Interviewer: What is the most distinctive residue of this site?

Designer: A leucine exposed on a helix, with polar and charged residues around it. The target is a fructose-subfamily PTS system IIA component from Helcococcus kunzii. All structures and binding outcomes here are computed predictions, not assay measurements.

Interviewer: The target sequence is: MSIKELVDKKDIIFSDEITDKKDALYFLANHLYTNKVITDIDEFIKEVYRREEVGPTGFGKGVAIPHAKSNVVNETNLTILKLDKAIKWESIDSGDVNIIFLISVPEKNANQNHLRMLSKIAERLVDDEFISDLLKSNTSEEILKIL

The starting design, a 78-residue minibinder and our first reference, is: NKKREEMKKDMEKILEEAAKNIGKKDFKKDLIKSLKEVKEKYGDEAKDLKDLLEEIEKVKNGEVMALLLIDYIYYEFN

Folding the sequences together gives this model.
Amino acid sequence: MSIKELVDKKDIIFSDEITDKKDALYFLANHLYTNKVITDIDEFIKEVYRREEVGPTGFGKGVAIPHAKSNVVNETNLTILKLDKAIKWESIDSGDVNIIFLISVPEKNANQNHLRMLSKIAERLVDDEFISDLLKSNTSEEILKIL
Amino acid sequence: NKKREEMKKDMEKILEEAAKNIGKKDFKKDLIKSLKEVKEKYGDEAKDLKDLLEEIEKVKNGEVMALLLIDYIYYEFN
Repeated sequence: MSIKELVDKKDIIFSDEITDKKDALYFLANHLYTNKVITDIDEFIKEVYRREEVGPTGFGKGVAIPHAKSNVVNETNLTILKLDKAIKWESIDSGDVNIIFLISVPEKNANQNHLRMLSKIAERLVDDEFISDLLKSNTSEEILKIL
Repeated sequence: NKKREEMKKDMEKILEEAAKNIGKKDFKKDLIKSLKEVKEKYGDEAKDLKDLLEEIEKVKNGEVMALLLIDYIYYEFN
């Protein structure tokens, strides 16, 4: 199963207006709320931050993988947000972030869905050519092609 | 429950050892062996550990394996 099969086109988003992590997370949570993927924006964001307390979700190379498994999540979702300007995000390489892979999973789901999505995304991010292709992409169609 | 708390402690110990040994030659093999020992030891309480093992077996990068292990422990025991 490829990452392409995990994401809908409407969940690949580009923005030139977001300037920090808090705004990015609220933007993403609002998107999920509007699409009925989550039922509570503030609680969702709290769970993302709670998970980050045990380890950074900034993968390095300009990419972050924030994620939450929570009762406020109705269905499994992957949303990709690409930013014009990098923003600060705690990362293993101390670099800023341009691309965010937000993973959302219902609390009652088995860990299988969460771990499968995380492993598939993280292993692709090890490949520098994949990162380069993501950074060059300007449309959702271009991102879908390289997933 | 007492069995679940013991399993949590054994898994946290595996994570501590994994953090020390990332990058070493037999890291993946030793991690998988340790996880299988927990799976055997705890039976039905560890039934979902097969999902973690499946994902670790697919990946090559030790940092990705550690990320998966951290997330499993966090979401399984919290």

How do they meet?

Designer: The binder's third and fourth helices, with the loop between them, lie against the target helix carrying that leucine, Leu115. The fourth also reaches target Arg51, Val54 and His67.

Interviewer: Taking swaps in the binder, does Val64Trp with Leu68Ser improve binding?

Designer: No, predicted binding is far worse, with no reliable placement on the target. Val64 rested against target Phe59 and Ala122, and Leu68 against Leu115, Leu118 and Ser119. Crowding at one position or lost hydrophobic contact at the other could be responsible.

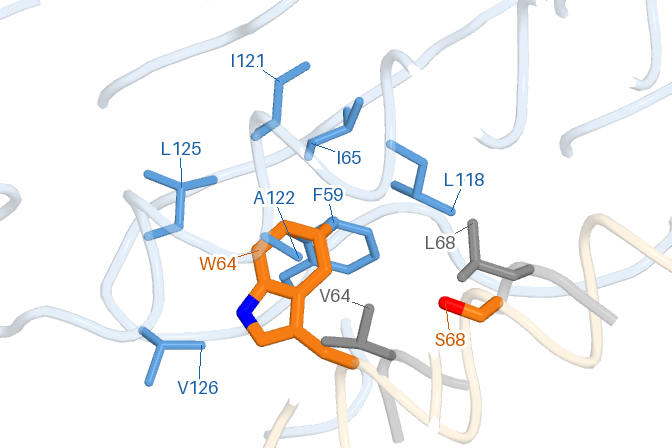
Val64Trp and Leu68Ser near target Phe59, Leu118 and Ala122, with old side chains gray, new ones orange and target residues blue. These views use one predicted model apiece and draw its polar contacts as dashes; the text follows the consensus of the predictions, so the two can differ.

Interviewer: Can you tell me whether Glu55His with Leu67Ile improves or worsens binding?

Designer: It worsens predicted binding greatly. His55 still meets target Leu115, Arg116 and Ser119, but lacks the glutamate's hydrogen bond to Ser119. Ile67 keeps target Leu118 and adds Phe59. I suspect position 55, though this design cannot separate the swaps.

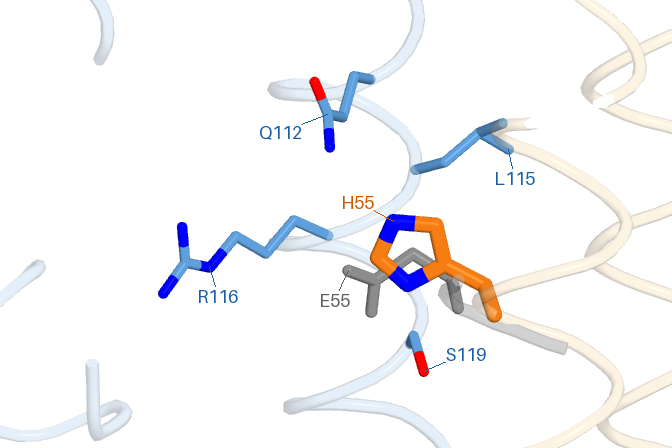
Glu55His beside target Leu115, Arg116 and Ser119.

Interviewer: Is binding lower or higher after Leu68Tyr?

Designer: Much lower in the prediction, which finds no convincing pose. The space between target Leu115, Leu118 and Ser119 probably fits leucine too closely to accept a large ring.

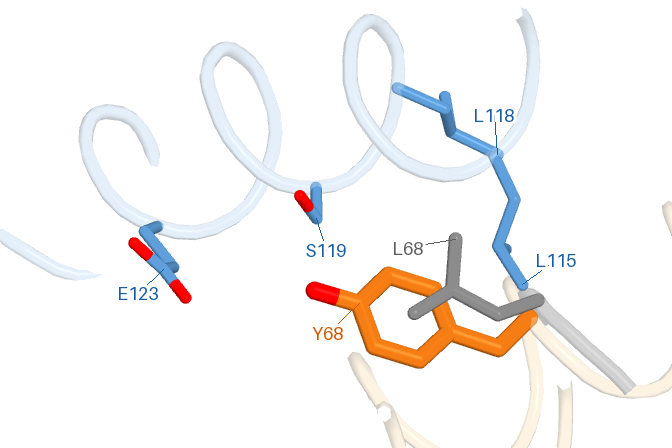
Leu68Tyr among target Leu115, Leu118 and Ser119.

Interviewer: Tell me whether Glu54Thr affects binding.

Designer: It doesn't appear to in the prediction. Both side chains only graze target Gln112, so little is at stake.

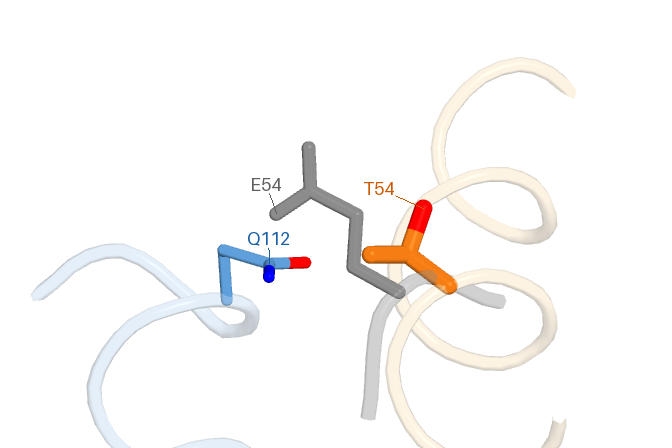
Glu54Thr near target Gln112.

Interviewer: Would you expect Ile70Leu to loosen the binder's hold?

Designer: No, the predicted hold tightens, and this design becomes the reference. Ile70 sat against target Val54, whereas Leu70 just brushes Arg51, Val54 and Gly55. Those lighter contacts don't explain the gain, though leucine generally suits a helix better.

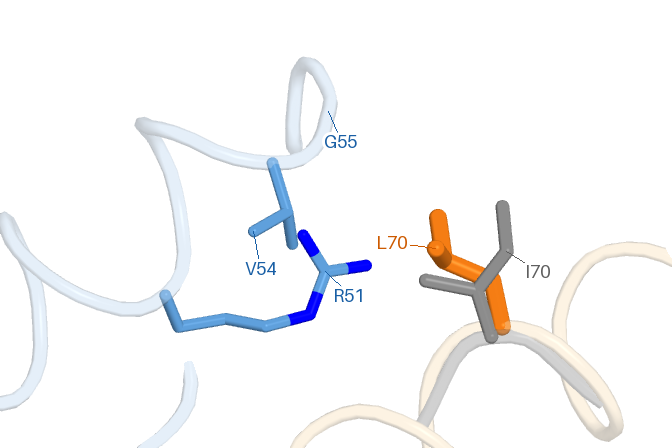
Ile70Leu near target Arg51, Val54 and Gly55.

Interviewer: Does Tyr74Phe improve binding?

Designer: No, it is predicted to be roughly neutral. Hydrogen bonds to target Glu47 and the Arg51 backbone disappear, but the ring stays against Arg50, Arg51 and Val54. That suggests the ring matters more than the hydroxyl.

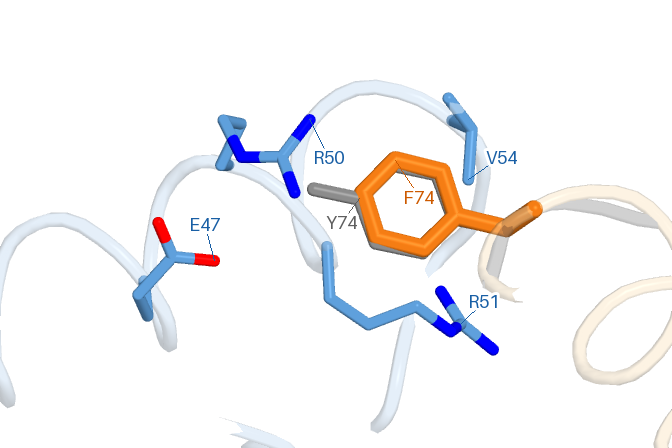
Tyr74Phe beside target Glu47, Arg50, Arg51 and Val54.

Interviewer: Does Asp51Thr improve or worsen binding?

Designer: Neither; the prediction looks neutral, so the aspartate stays. Both residues contact target Gln112. Elsewhere, binder Glu54 gains a salt bridge to target Arg116 while binder Asn61 and Val64 lose contact with Glu123, perhaps an even trade.

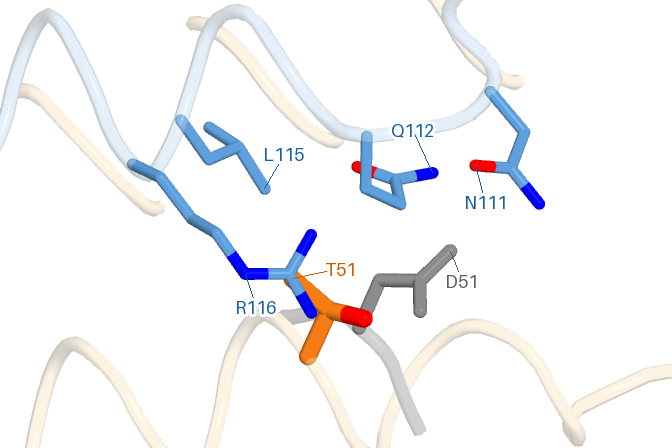
Asp51Thr near target Gln112 and Leu115.

Interviewer: Is binding lower or higher after Glu55Asp?

Designer: Far lower, as modelled. Aspartate keeps the charge but is one carbon shorter. It only skims target Gln112, Leu115 and Arg116 and loses the hydrogen bond to Ser119, so reach seems important.

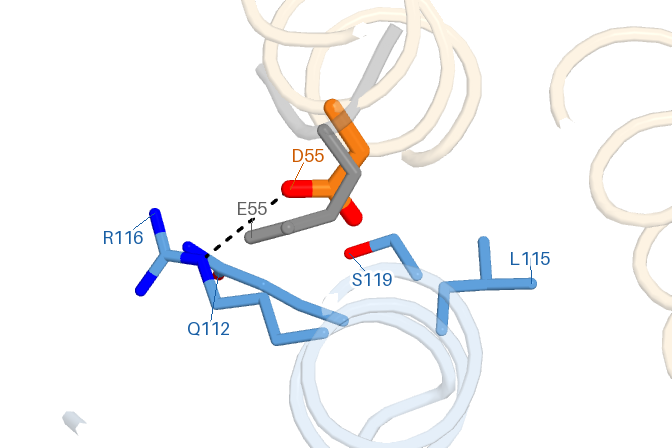
Glu55Asp facing target Leu115, Arg116 and Ser119.

Interviewer: Tell me whether Asp51Glu with Leu67Gly affects binding.

Designer: It seems to: predicted binding weakens. Glu51 keeps the contact with target Gln112, but Gly67 gives up most of the contact with Leu118. Glycine also destabilizes helices, making it the likelier cause, though neither swap is isolated.

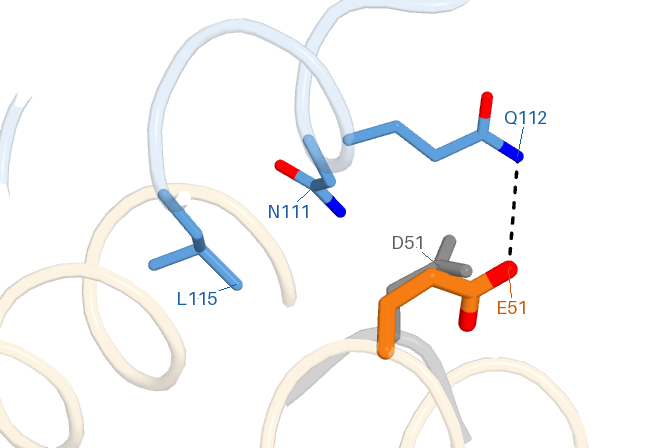
Asp51Glu near target Asn111, Gln112 and Leu115.

Interviewer: Would you expect Leu68Lys to loosen the hold?

Designer: Yes, the predicted hold loosens sharply, and no dependable pose remains. Lysine would put a charge against target Leu115 and Leu118, where leucine presumably matches in both shape and hydrophobicity.

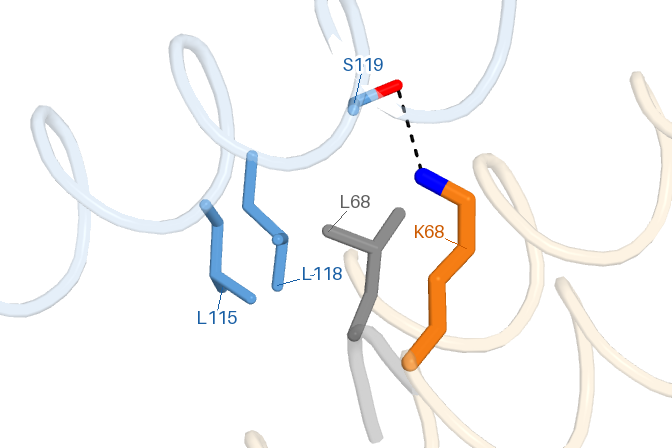
Leu68Lys among target Leu115, Leu118 and Ser119.

Interviewer: Does Asp48Asn improve binding?

Designer: No, the computed result is about the same. Asp48 hardly reaches target Asn111, and the asparagine makes no lasting contact, consistent with a position at the rim.

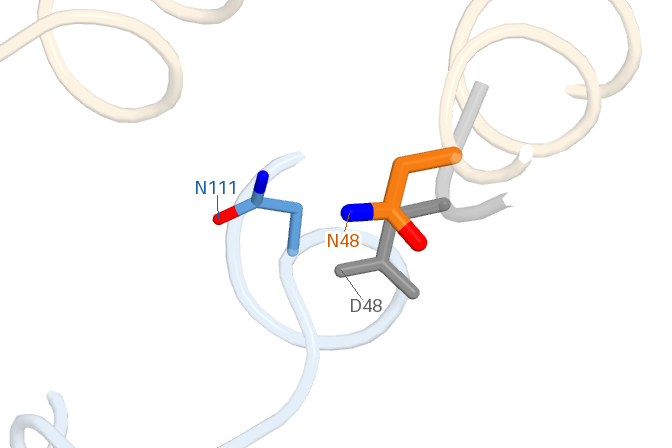
Asp48Asn near target Asn111.

Interviewer: Can you tell me whether Tyr72Phe with Tyr75Ile improves or worsens binding?

Designer: It improves predicted binding, and both swaps enter the reference. Tyr72 only grazed target Leu115, while Phe72 settles against it and Asn111. Tyr75 lay along target Arg51, His67, Lys69 and His114, hydrogen bonding to the His67 backbone. Ile75 instead meets Ala110, Asn111 and His114, with a backbone hydrogen bond to Lys69. Binder Tyr74 loses its bond to target Glu47, but closer nonpolar packing may outweigh that. Neither swap can take the credit alone.

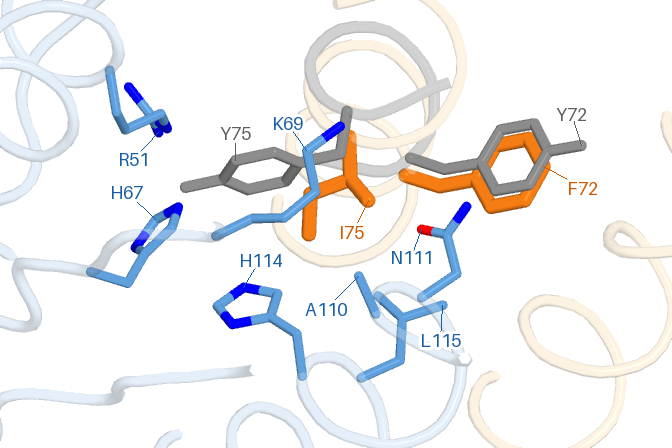
Tyr75Ile and Tyr72Phe beside target Lys69, Ala110, Asn111, His114 and Leu115.

Interviewer: Is binding lower or higher after Val64Gly with Leu70Trp?

Designer: Predicted binding is much lower. Gly64 keeps only a faint touch on target Ala122 and Phe59, while Trp70 spreads across Val54, Gly55, Pro56 and Ile92. The binder's loop shifts, losing the backbone hydrogen bonds from Lys60 and Asn61 to target Glu123. Either swap might unseat it.

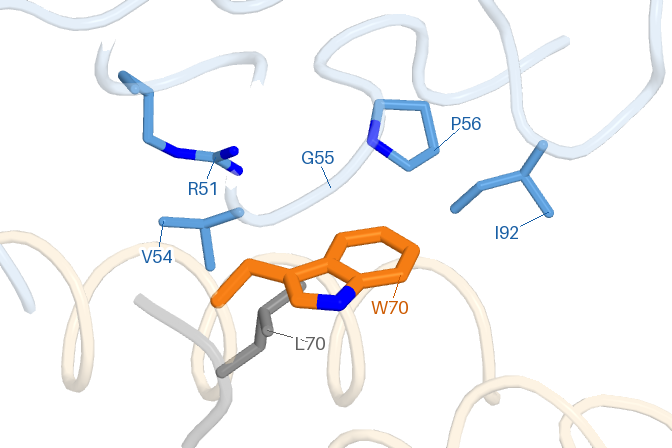
Leu70Trp against target Val54, Gly55, Pro56 and Ile92.

Interviewer: Tell me whether Tyr74Phe affects binding on the current reference.

Designer: It doesn't appear to, by the prediction, so tyrosine stays. Phenylalanine drops the bond to the target's Arg51 backbone, keeps Arg50, Arg51 and Val54, and adds His67. Again the hydroxyl looks dispensable.

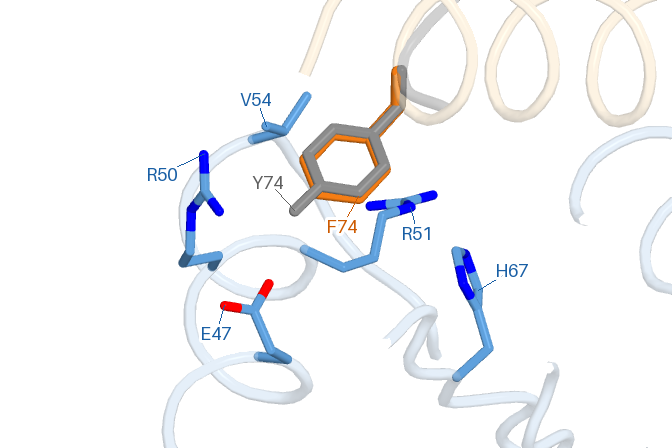
Tyr74Phe beside target Arg50, Arg51, Val54 and His67.

Interviewer: Would you expect Glu55Leu to loosen the hold?

Designer: Yes, greatly, according to the prediction. Leucine retains target Leu115 but loses Arg116 and Ser119, whose polar groups it cannot satisfy. Binder Leu52 also leaves Leu115, and the loop's hydrogen bonds to Glu123 go.

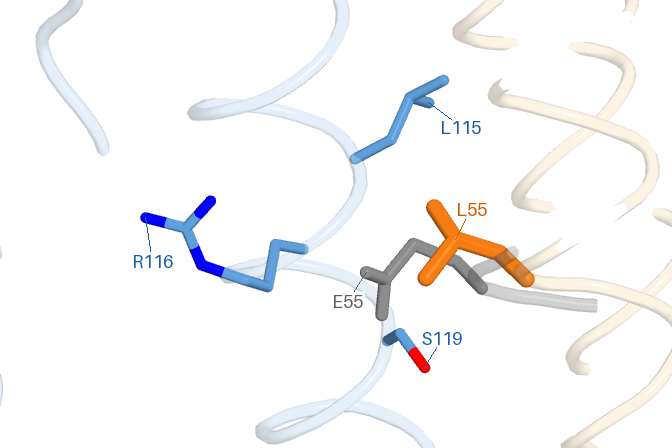
Glu55Leu facing target Leu115, Arg116 and Ser119.

Interviewer: Does Glu55Val with Leu68Asn improve binding?

Designer: No, predicted binding becomes far worse, with no trustworthy pose. Valine cannot hydrogen bond to target Ser119 through its side chain, and asparagine brings a polar amide to Leu115 and Leu118. Either could be enough.

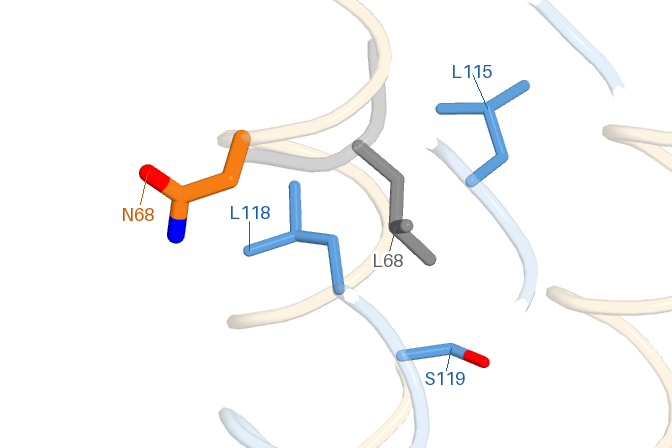
Leu68Asn, laid onto the earlier design's pose, near target Leu115, Leu118 and Ser119.

Interviewer: Does Asp51Thr improve or worsen binding on the current reference?

Designer: It improves the prediction, and this design becomes the reference. Thr51 keeps target Gln112 and now also meets Leu115, plausibly through its methyl group, although binder Asn61 and Val64 again lose Glu123. The swap was neutral before Phe72 and Ile75 arrived, so its value seems to depend on its surroundings.

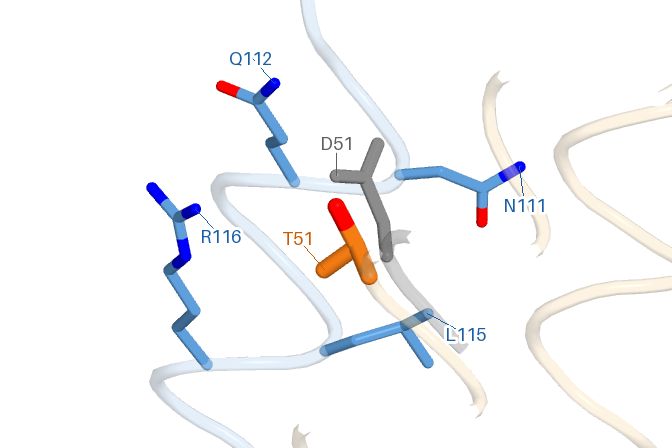
Asp51Thr beside target Gln112 and Leu115.

Interviewer: Is binding lower or higher after Glu54Asp with Glu55Gln?

Designer: Lower, as predicted. Asp54 loses a faint contact with target Arg116. Gln55 keeps Leu115, Arg116 and the hydrogen bond to Ser119, so the contacts explain little. Removing a negative charge beside Arg116 may matter, but the swaps are not separated.

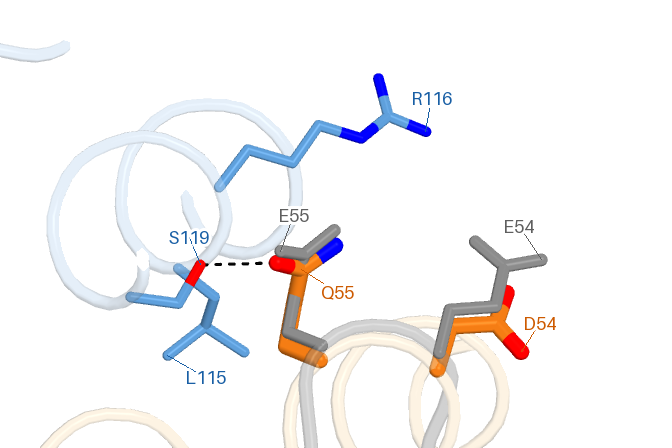
Glu55Gln and Glu54Asp near target Leu115, Arg116 and Ser119.

Interviewer: Which design is best overall?

Designer: The one carrying Ile70Leu, Tyr72Phe, Tyr75Ile and Asp51Thr. Its predicted binding is far better than the starting design's, and its interface is modelled with confidence.

Its sequence is: NKKREEMKKDMEKILEEAAKNIGKKDFKKDLIKSLKEVKEKYGDEAKDLKTLLEEIEKVKNGEVMALLLLDFIYIEFN

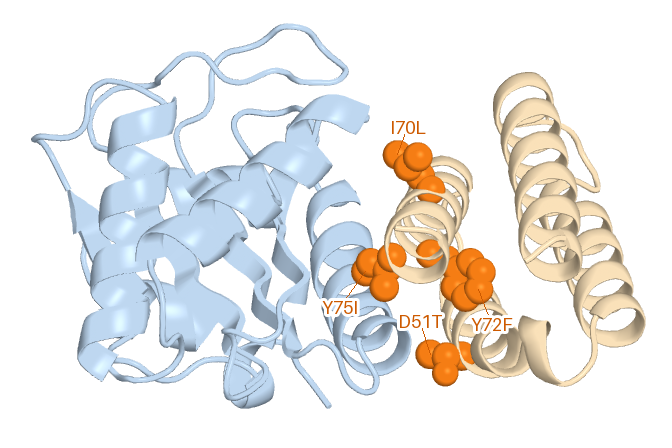
The final complex, target pale blue and binder pale orange, with side chains that differ from the start as orange spheres.

Interviewer: What does this target want from a binder?

Designer: The predictions favor nonpolar cover over target Leu115 and Leu118, centered on binder Leu68 and supported by Leu52, Leu67, Phe72 and Thr51. They favor glutamate at binder position 55, long enough to reach target Ser119 and negatively charged beside Arg116.

Along the binder's fourth helix, they favor leucine over isoleucine at 70, an aromatic ring at 74 with or without its hydroxyl, and Ile75 together with Phe72. Binder Asp71 forms a salt bridge with target Arg51 and hydrogen bonds to His67 and His114, though no swap tests it. Binder positions 48 and 54 tolerate the single swaps tried.

Avoid aromatic, polar or charged replacements for Leu68, and shorter or nonpolar ones for Glu55. Glycine at 64 or 67 and tryptophan at 64 or 70 also look risky, though that evidence comes only from paired swaps.